A proline in the loop just beyond a helix marked the site on the target, a heavy metal transport/detoxification protein from Propionibacteriaceae (possibly one domain of it). Glutamates lined the helix, while the strand after the loop carried basic residues.

Target sequence: MKSKYVVTGMTCGHCVNHVTEEVSALPGVRKVKVKLDDGSMAITSAEPIDFDAIKAAVTEAGEDYQVQPA

Starting nanobody: QVQLVESGGGLVQAGGSLRLSCAASGFTDSTLNEGWYRQAPGKEREFVAAIRIRGGRTYYADSVKGRFTISRDNAKNTVYLQMNSLKPEDTAVYYCAVQELSSYDYHGTYYYWGQGTQVTVSS

This is the structural model for those sequences.
Amino acid sequence: MKSKYVVTGMTCGHCVNHVTEEVSALPGVRKVKVKLDDGSMAITSAEPIDFDAIKAAVTEAGEDYQVQPA
Amino acid sequence: QVQLVESGGGLVQAGGSLRLSCAASGFTDSTLNEGWYRQAPGKEREFVAAIRIRGGRTYYADSVKGRFTISRDNAKNTVYLQMNSLKPEDTAVYYCAVQELSSYDYHGTYYYWGQGTQVTVSS
Repeated sequence: MKSKYVVTGMTCGHCVNHVTEEVSALPGVRKVKVKLDDGSMAITSAEPIDFDAIKAAVTEAGEDYQVQPA
Repeated sequence: QVQLVESGGGLVQAGGSLRLSCAASGFTDSTLNEGWYRQAPGKEREFVAAIRIRGGRTYYADSVKGRFTISRDNAKNTVYLQMNSLKPEDTAVYYCAVQELSSYDYHGTYYYWGQGTQVTVSS
């Protein structure tokens, strides 16, 4: 399944890599695409992923980042 | 070249405990987490527990929260699954798994699987 989100607070390309790594580490995630220019994040996973888990992963990547459903 | 070897499975009575071990080698900087999945006969493989290599954050399926504990010995590259209060529905082949970020497409992930160890919980 594919889920879409918006991540705010990212300022450069390495921010995208950190978010990608932490969200990819969530169990069941197959693919994560994050774009710096609009903050969009698309997650491909086998099952729905709890939004609280997604928030925690984004916060682990950077304490100033925030995420909301798109 | 990730290699995974599970051990610790067996037959146990309901309410009992088992500890599974997964010895791993061949990790890279792309390794995201280690964990356990299980598959009962006629069912799809399901997530049980995982631990993030960097930082040690743990994840559990709702069906095992409070009963199972995952931990990692970084010096030995070994992950443990402590299973307490076992129920007959926990009966399955348990697979150790490592999730890696794909170097081919930095947007995708790839799984390495162990051979599986049988856990049987009798009533």

Every structure and binding effect described here was predicted by computer rather than measured. Residues are numbered sequentially along each chain, without an antibody scheme.

At the start, the binder's F47 and Y59 rested against that proline, P27. Its CDR1 and CDR2 loops met the helix, and CDR3 ran along the target's loop and strand. Each candidate was built from the incumbent, the best design so far, and compared with it.

## Candidate 1: Y111M

The bottom line on Y111M was improved predicted binding, and it became the incumbent. In CDR3, Y111 had hydrogen-bonded to the backbone of target G28. Methionine made no lasting contact, but binder Q99 gained hydrogen bonds to the target backbone at L26 and G28. Removing the ring may have let Q99 settle against the loop.

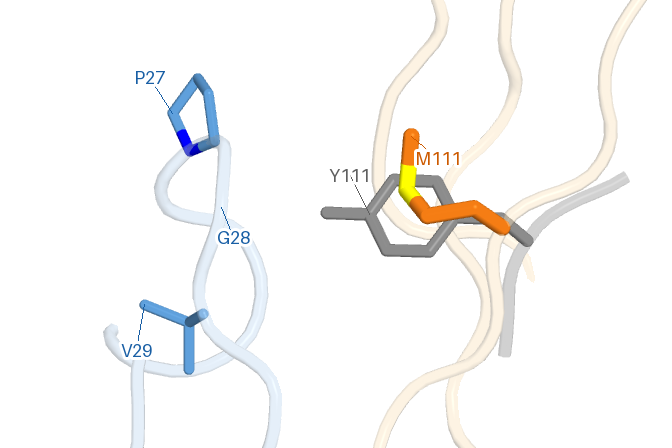
Y111M, with the old side chain gray, the new one orange and target P27, G28 and V29 blue. Only one of the repeated predictions is pictured each time, with dashes for its possible hydrogen bonds; only those that persist from model to model count as bonds in the text.

## Candidate 2: R52Q/Y59T

Once R52Q/Y59T was introduced, the modelled interaction weakened sharply. In CDR2, R52 had formed salt bridges with target E21 and E22, while Y59 covered L26 and P27. The variant could not be placed reliably. Losing the charge, the aromatic surface or both could have been responsible.

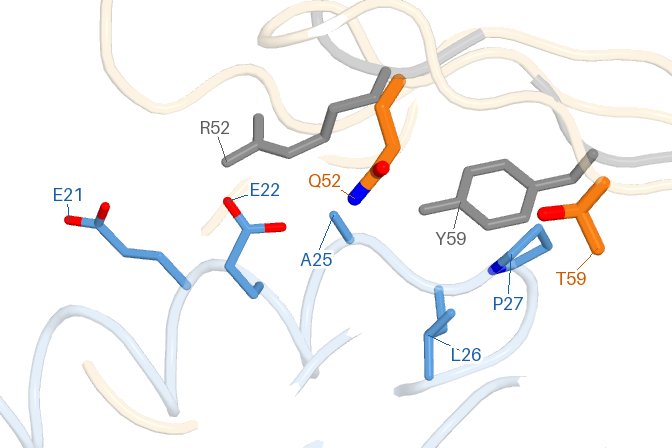
R52Q/Y59T with target E21, E22, A25, L26 and P27.

## Candidate 3: G108Y

The short version for G108Y was likely better binding, so it was kept. The CDR3 glycine had only grazed target R30 and K31. Tyrosine lay against K31 and hydrogen-bonded to it, while binder T109 gained contact with target S24. Lysine's long hydrocarbon stem and polar tip plausibly suited a ring bearing a hydroxyl.

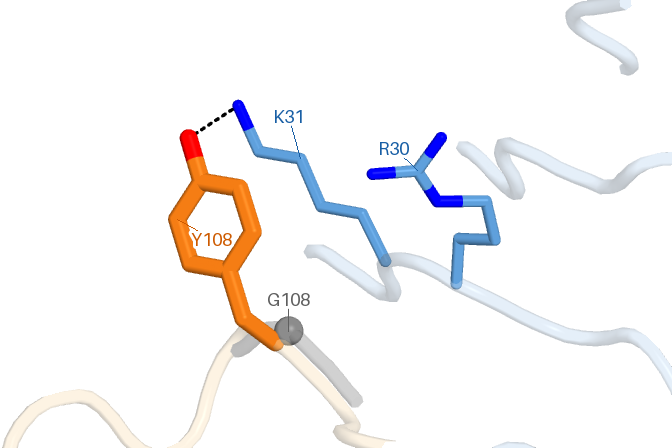
G108Y beside target R30 and K31.

## Candidate 4: R57G/Y108G

The R57G/Y108G variant was predicted to bind less strongly. CDR2 lost the salt bridge from R57 to target E60, and position 108 gave up its hold on target K31. Undoing the previous gain probably contributed, leaving the cost of R57G uncertain.

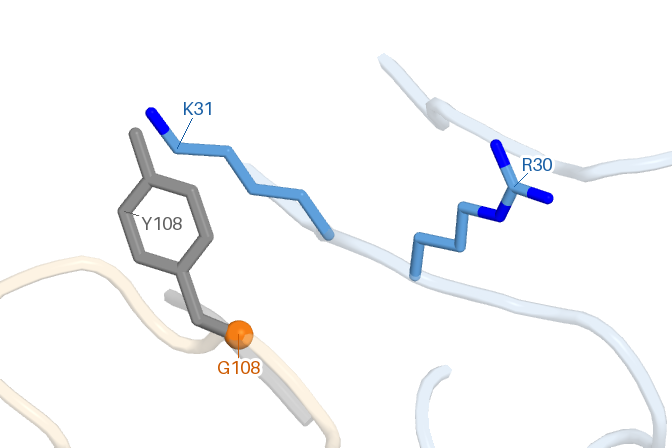
Y108G beside target R30 and K31.

## Candidate 5: R54P

Variant R54P behaved as a compromised binder in the model. Proline offered nothing in place of the salt bridge between this CDR2 arginine and target E21, and binder R57 also parted from target E60. Besides removing a charge, proline may have constrained the loop unfavorably.

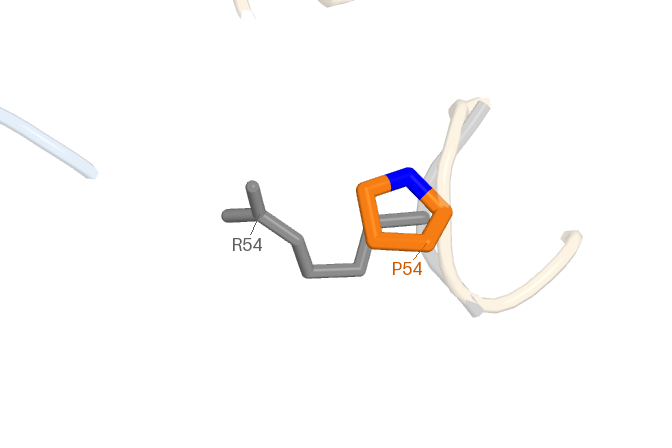
R54P, with the old binder laid onto the new pose and no target residue near enough to draw.

## Candidate 6: L32W/H107N

For L32W/H107N, the bottom line was much poorer predicted binding. In CDR1, L32 had fitted against target S24 and A25; the bulkier tryptophan met E21 and A25 instead. In CDR3, asparagine preserved the backbone pairing with target V32 but lost histidine's contact with K33. Either substitution could have done the damage.

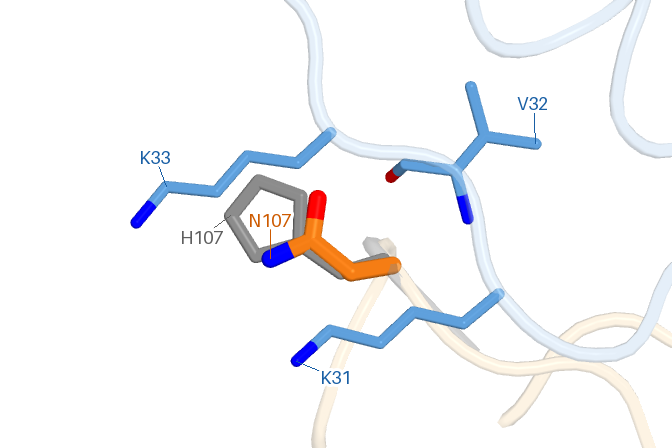
H107N with target K31, V32 and K33.

## Candidate 7: R52A

With R52A introduced, the computed interaction became far weaker. Alanine reached neither target E21 and E22 nor A25, all of which arginine had engaged. This lone substitution suggested that a long, positive side chain facing the acidic helix was central to the interface.

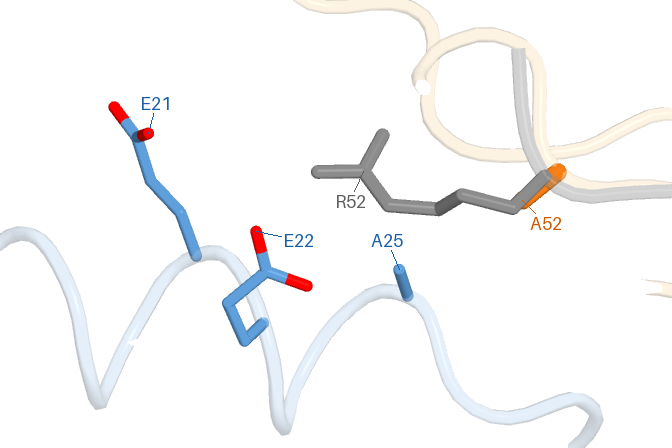
R52A opposite target E21, E22 and A25.

## Candidate 8: T31I/Q99K

In short, T31I/Q99K left predicted binding about the same and was not kept. Neither residue at CDR1 position 31 held the target. In CDR3, lysine retained glutamine's hydrogen bonds to the target backbone at S24, L26 and V29, though not G28. Both side chains can donate to backbone carbonyls, which may explain the tolerance.

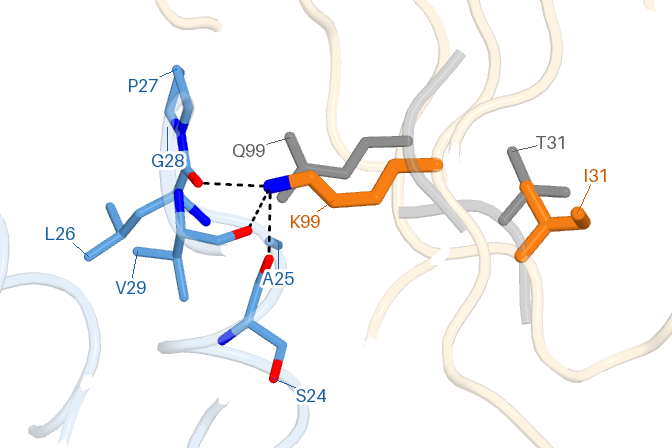
T31I/Q99K with the target stretch from S24 to V29.

## Candidate 9: R52N

The R52N variant probably bound less strongly, according to the computation. Asparagine merely brushed target A25, and the salt bridges to E21 and E22 disappeared. Polarity alone apparently could not replace arginine's reach and charge.

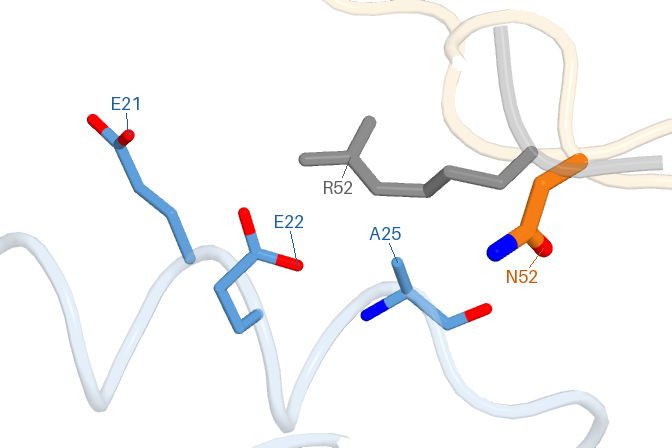
R52N opposite target E21, E22 and A25.

## Candidate 10: L32F/R52S

Variant L32F/R52S was modelled as a severely compromised binder. No dependable arrangement of the complex emerged, so its contacts could not be read. Losing the arginine that paired with target E21 and E22 fitted the earlier setbacks, although the larger residue at binder position 32 may have added to the cost.

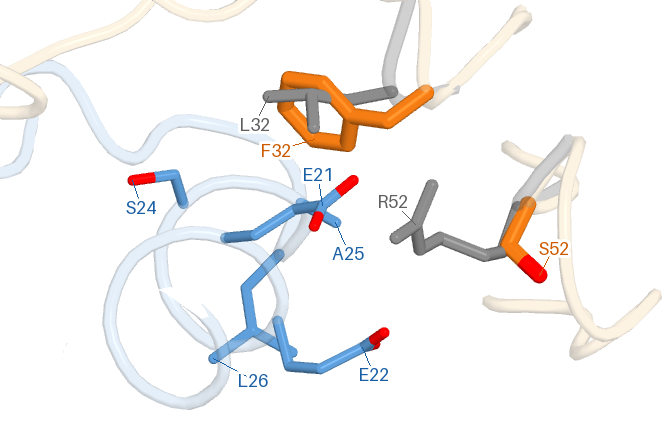
L32F/R52S laid onto the earlier design's pose, with target E21, E22, S24, A25 and L26.

## Candidate 11: L32F

The verdict on L32F alone was poorer predicted binding. Phenylalanine touched target S24 and A25 as leucine had, but the salt bridges from binder R52 to target E21 and from binder R57 to target E60 were lost. The ring may have disturbed how neighboring CDR2 sat.

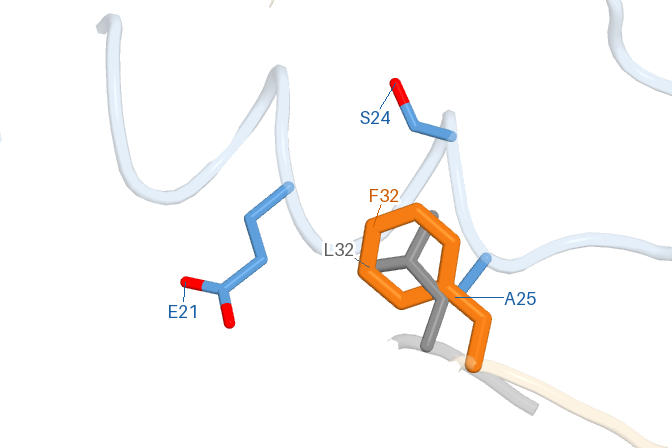
L32F against target E21, S24 and A25.

## Candidate 12: Q99K/L101R

Once Q99K/L101R was introduced, the predicted interaction strengthened, and both substitutions joined the incumbent. In CDR3, L101 had scarcely reached target S24, whereas arginine lay along E21, formed a salt bridge with it and hydrogen-bonded to N17. K99 again held the target backbone. Extra positive charge at the acidic helix was a plausible explanation, although L101R was never tried alone.

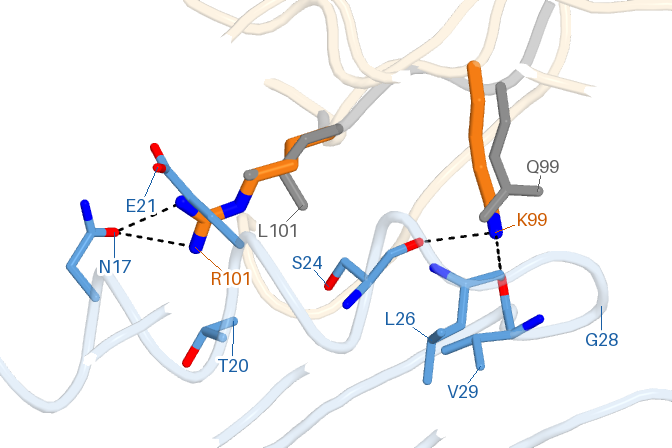
Q99K/L101R with target residues including N17, E21, S24, L26 and V29.

## Candidate 13: L32H

The short version for L32H was much worse expected binding. Leucine had nestled against target E21, S24 and A25; histidine kept none of these contacts, and the binder shifted. Its R101 lost target N17, and its H107 lost the backbone pairing with target V32. A polar ring seemed ill suited to this patch of helix.

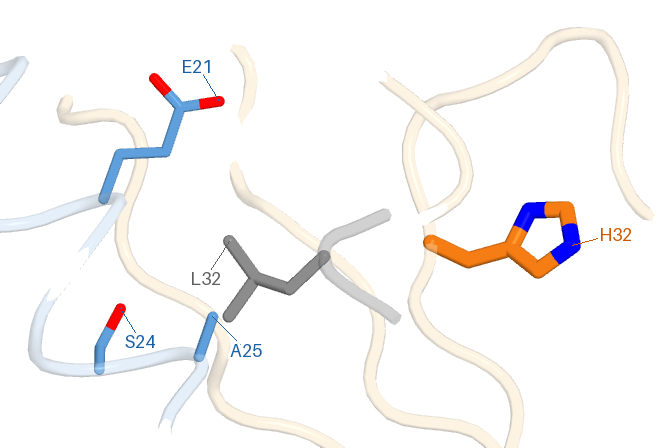
L32H with target E21, S24 and A25.

## Candidate 14: H107D/Y108R

The H107D/Y108R variant was predicted to bind about as strongly, and the incumbent stayed. Aspartate kept the backbone pairing with target V32 and added a salt bridge to K33. Arginine still leaned on target K31 but exchanged tyrosine's hydrogen bond for a close approach of like charges. The gain and the penalty may have cancelled.

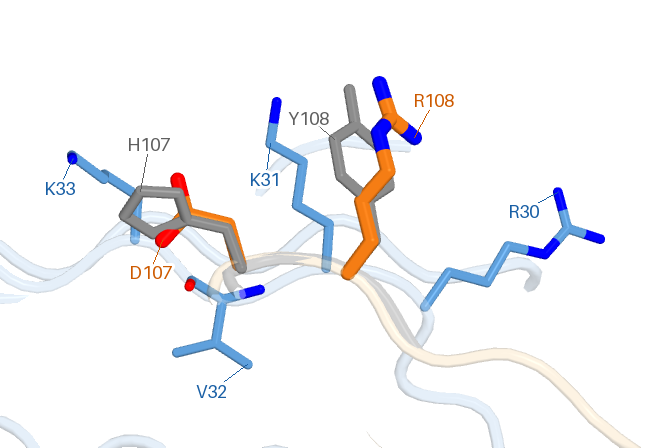
H107D/Y108R along target R30, K31, V32 and K33.

## Candidate 15: Y106R/Y110E

Variant Y106R/Y110E behaved as an improved binder in the model and was carried forward. Y106 had only skimmed target T20, and neither Y110 nor the new CDR3 residues engaged the target consistently. Binder T109 gained contact with target R30, but the contacts did not clearly explain the improvement.

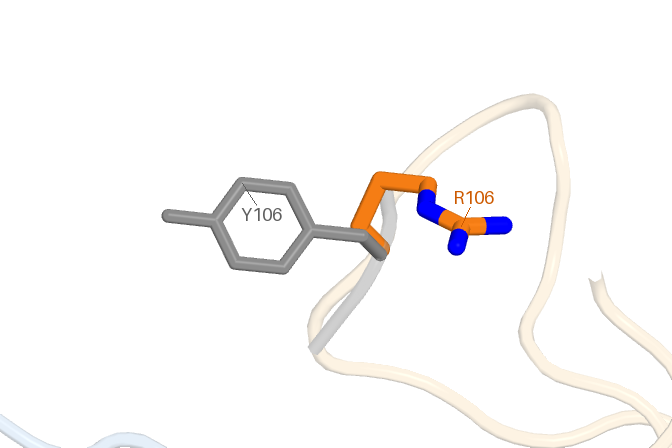
Y106R, with no target residue near enough to draw.

## Candidate 16: N33T

The bottom line on N33T was essentially unaffected predicted binding, so N33 stayed. This CDR1 position traded a hydrogen bond to the backbone of target A25 for packing against the same residue. The salt bridge from binder R57 to target E60 also vanished, suggesting that it was dispensable here.

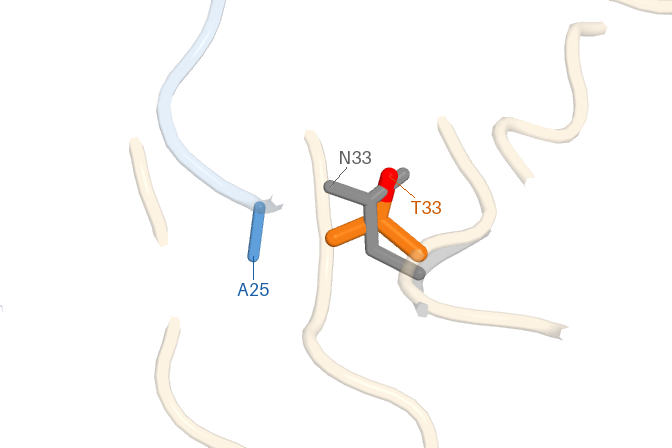
N33T beside target A25.

## Candidate 17: I53V

With I53V introduced, the computed interaction persisted largely unaltered, and the substitution was not adopted. Neither side chain at this CDR2 position made sustained contact with the target. Binder R52 lost its salt bridge to target E21, perhaps tolerably because binder R101 also engaged that glutamate.

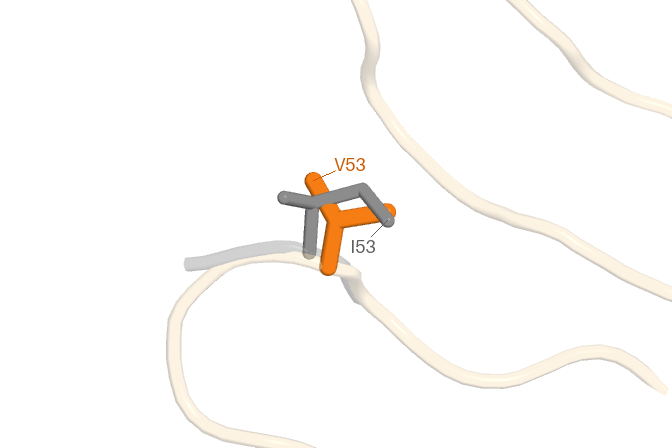
I53V, with no target residue close enough to show.

## Candidate 18: Y59F

The short version for Y59F was likely no change in predicted binding, and tyrosine remained. Phenylalanine covered target L26 and P27 just as tyrosine had, implying that this hydrophobic contact did not need the hydroxyl.

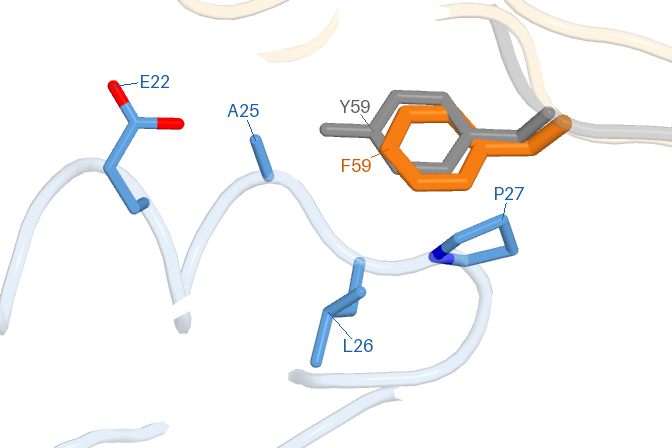
Y59F with target E22, A25, L26 and P27.

## The resulting design

The best design was candidate 15, carrying Q99K/L101R/Y106R/G108Y/Y110E/Y111M, all in CDR3. It was predicted to bind far better than the starting nanobody, with a confidently modelled interface.

Final sequence: QVQLVESGGGLVQAGGSLRLSCAASGFTDSTLNEGWYRQAPGKEREFVAAIRIRGGRTYYADSVKGRFTISRDNAKNTVYLQMNSLKPEDTAVYYCAVKERSSYDRHYTEMYWGQGTQVTVSS

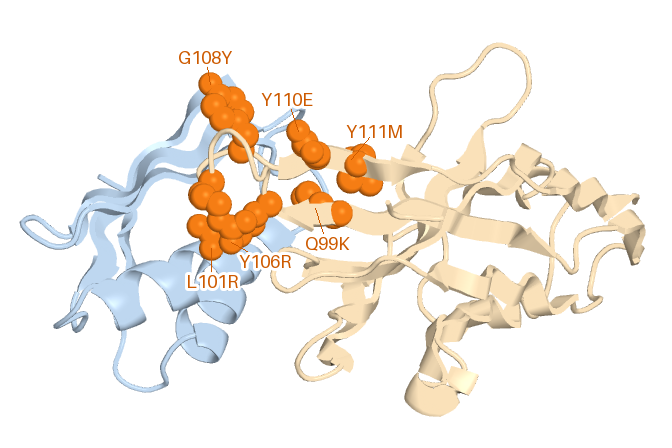
The final complex, with the target pale blue, the binder pale orange and side chains that differ from the start as orange spheres.

## What the predictions favored

At the target's acidic helix, the predictions favored long, positive side chains: binder R52 against E21 and E22, and binder R101, introduced together with K99, against E21 and N17. They also preferred leucine at binder position 32, fitted against target S24 and A25.

At the target's loop, binder F47 and either tyrosine or phenylalanine at 59 supplied aromatic cover for P27. A hydrogen-bond donor at binder position 99, glutamine or lysine, held the exposed backbone, and methionine was preferred to tyrosine at 111. Along the basic strand, binder positions 107 and 109 paired backbone to backbone with target V32 and R30, while tyrosine at 108 did better than glycine against target K31.

The substitutions to avoid, by these predictions, were shorter, neutral residues at binder position 52, rings at 32 and proline at 54.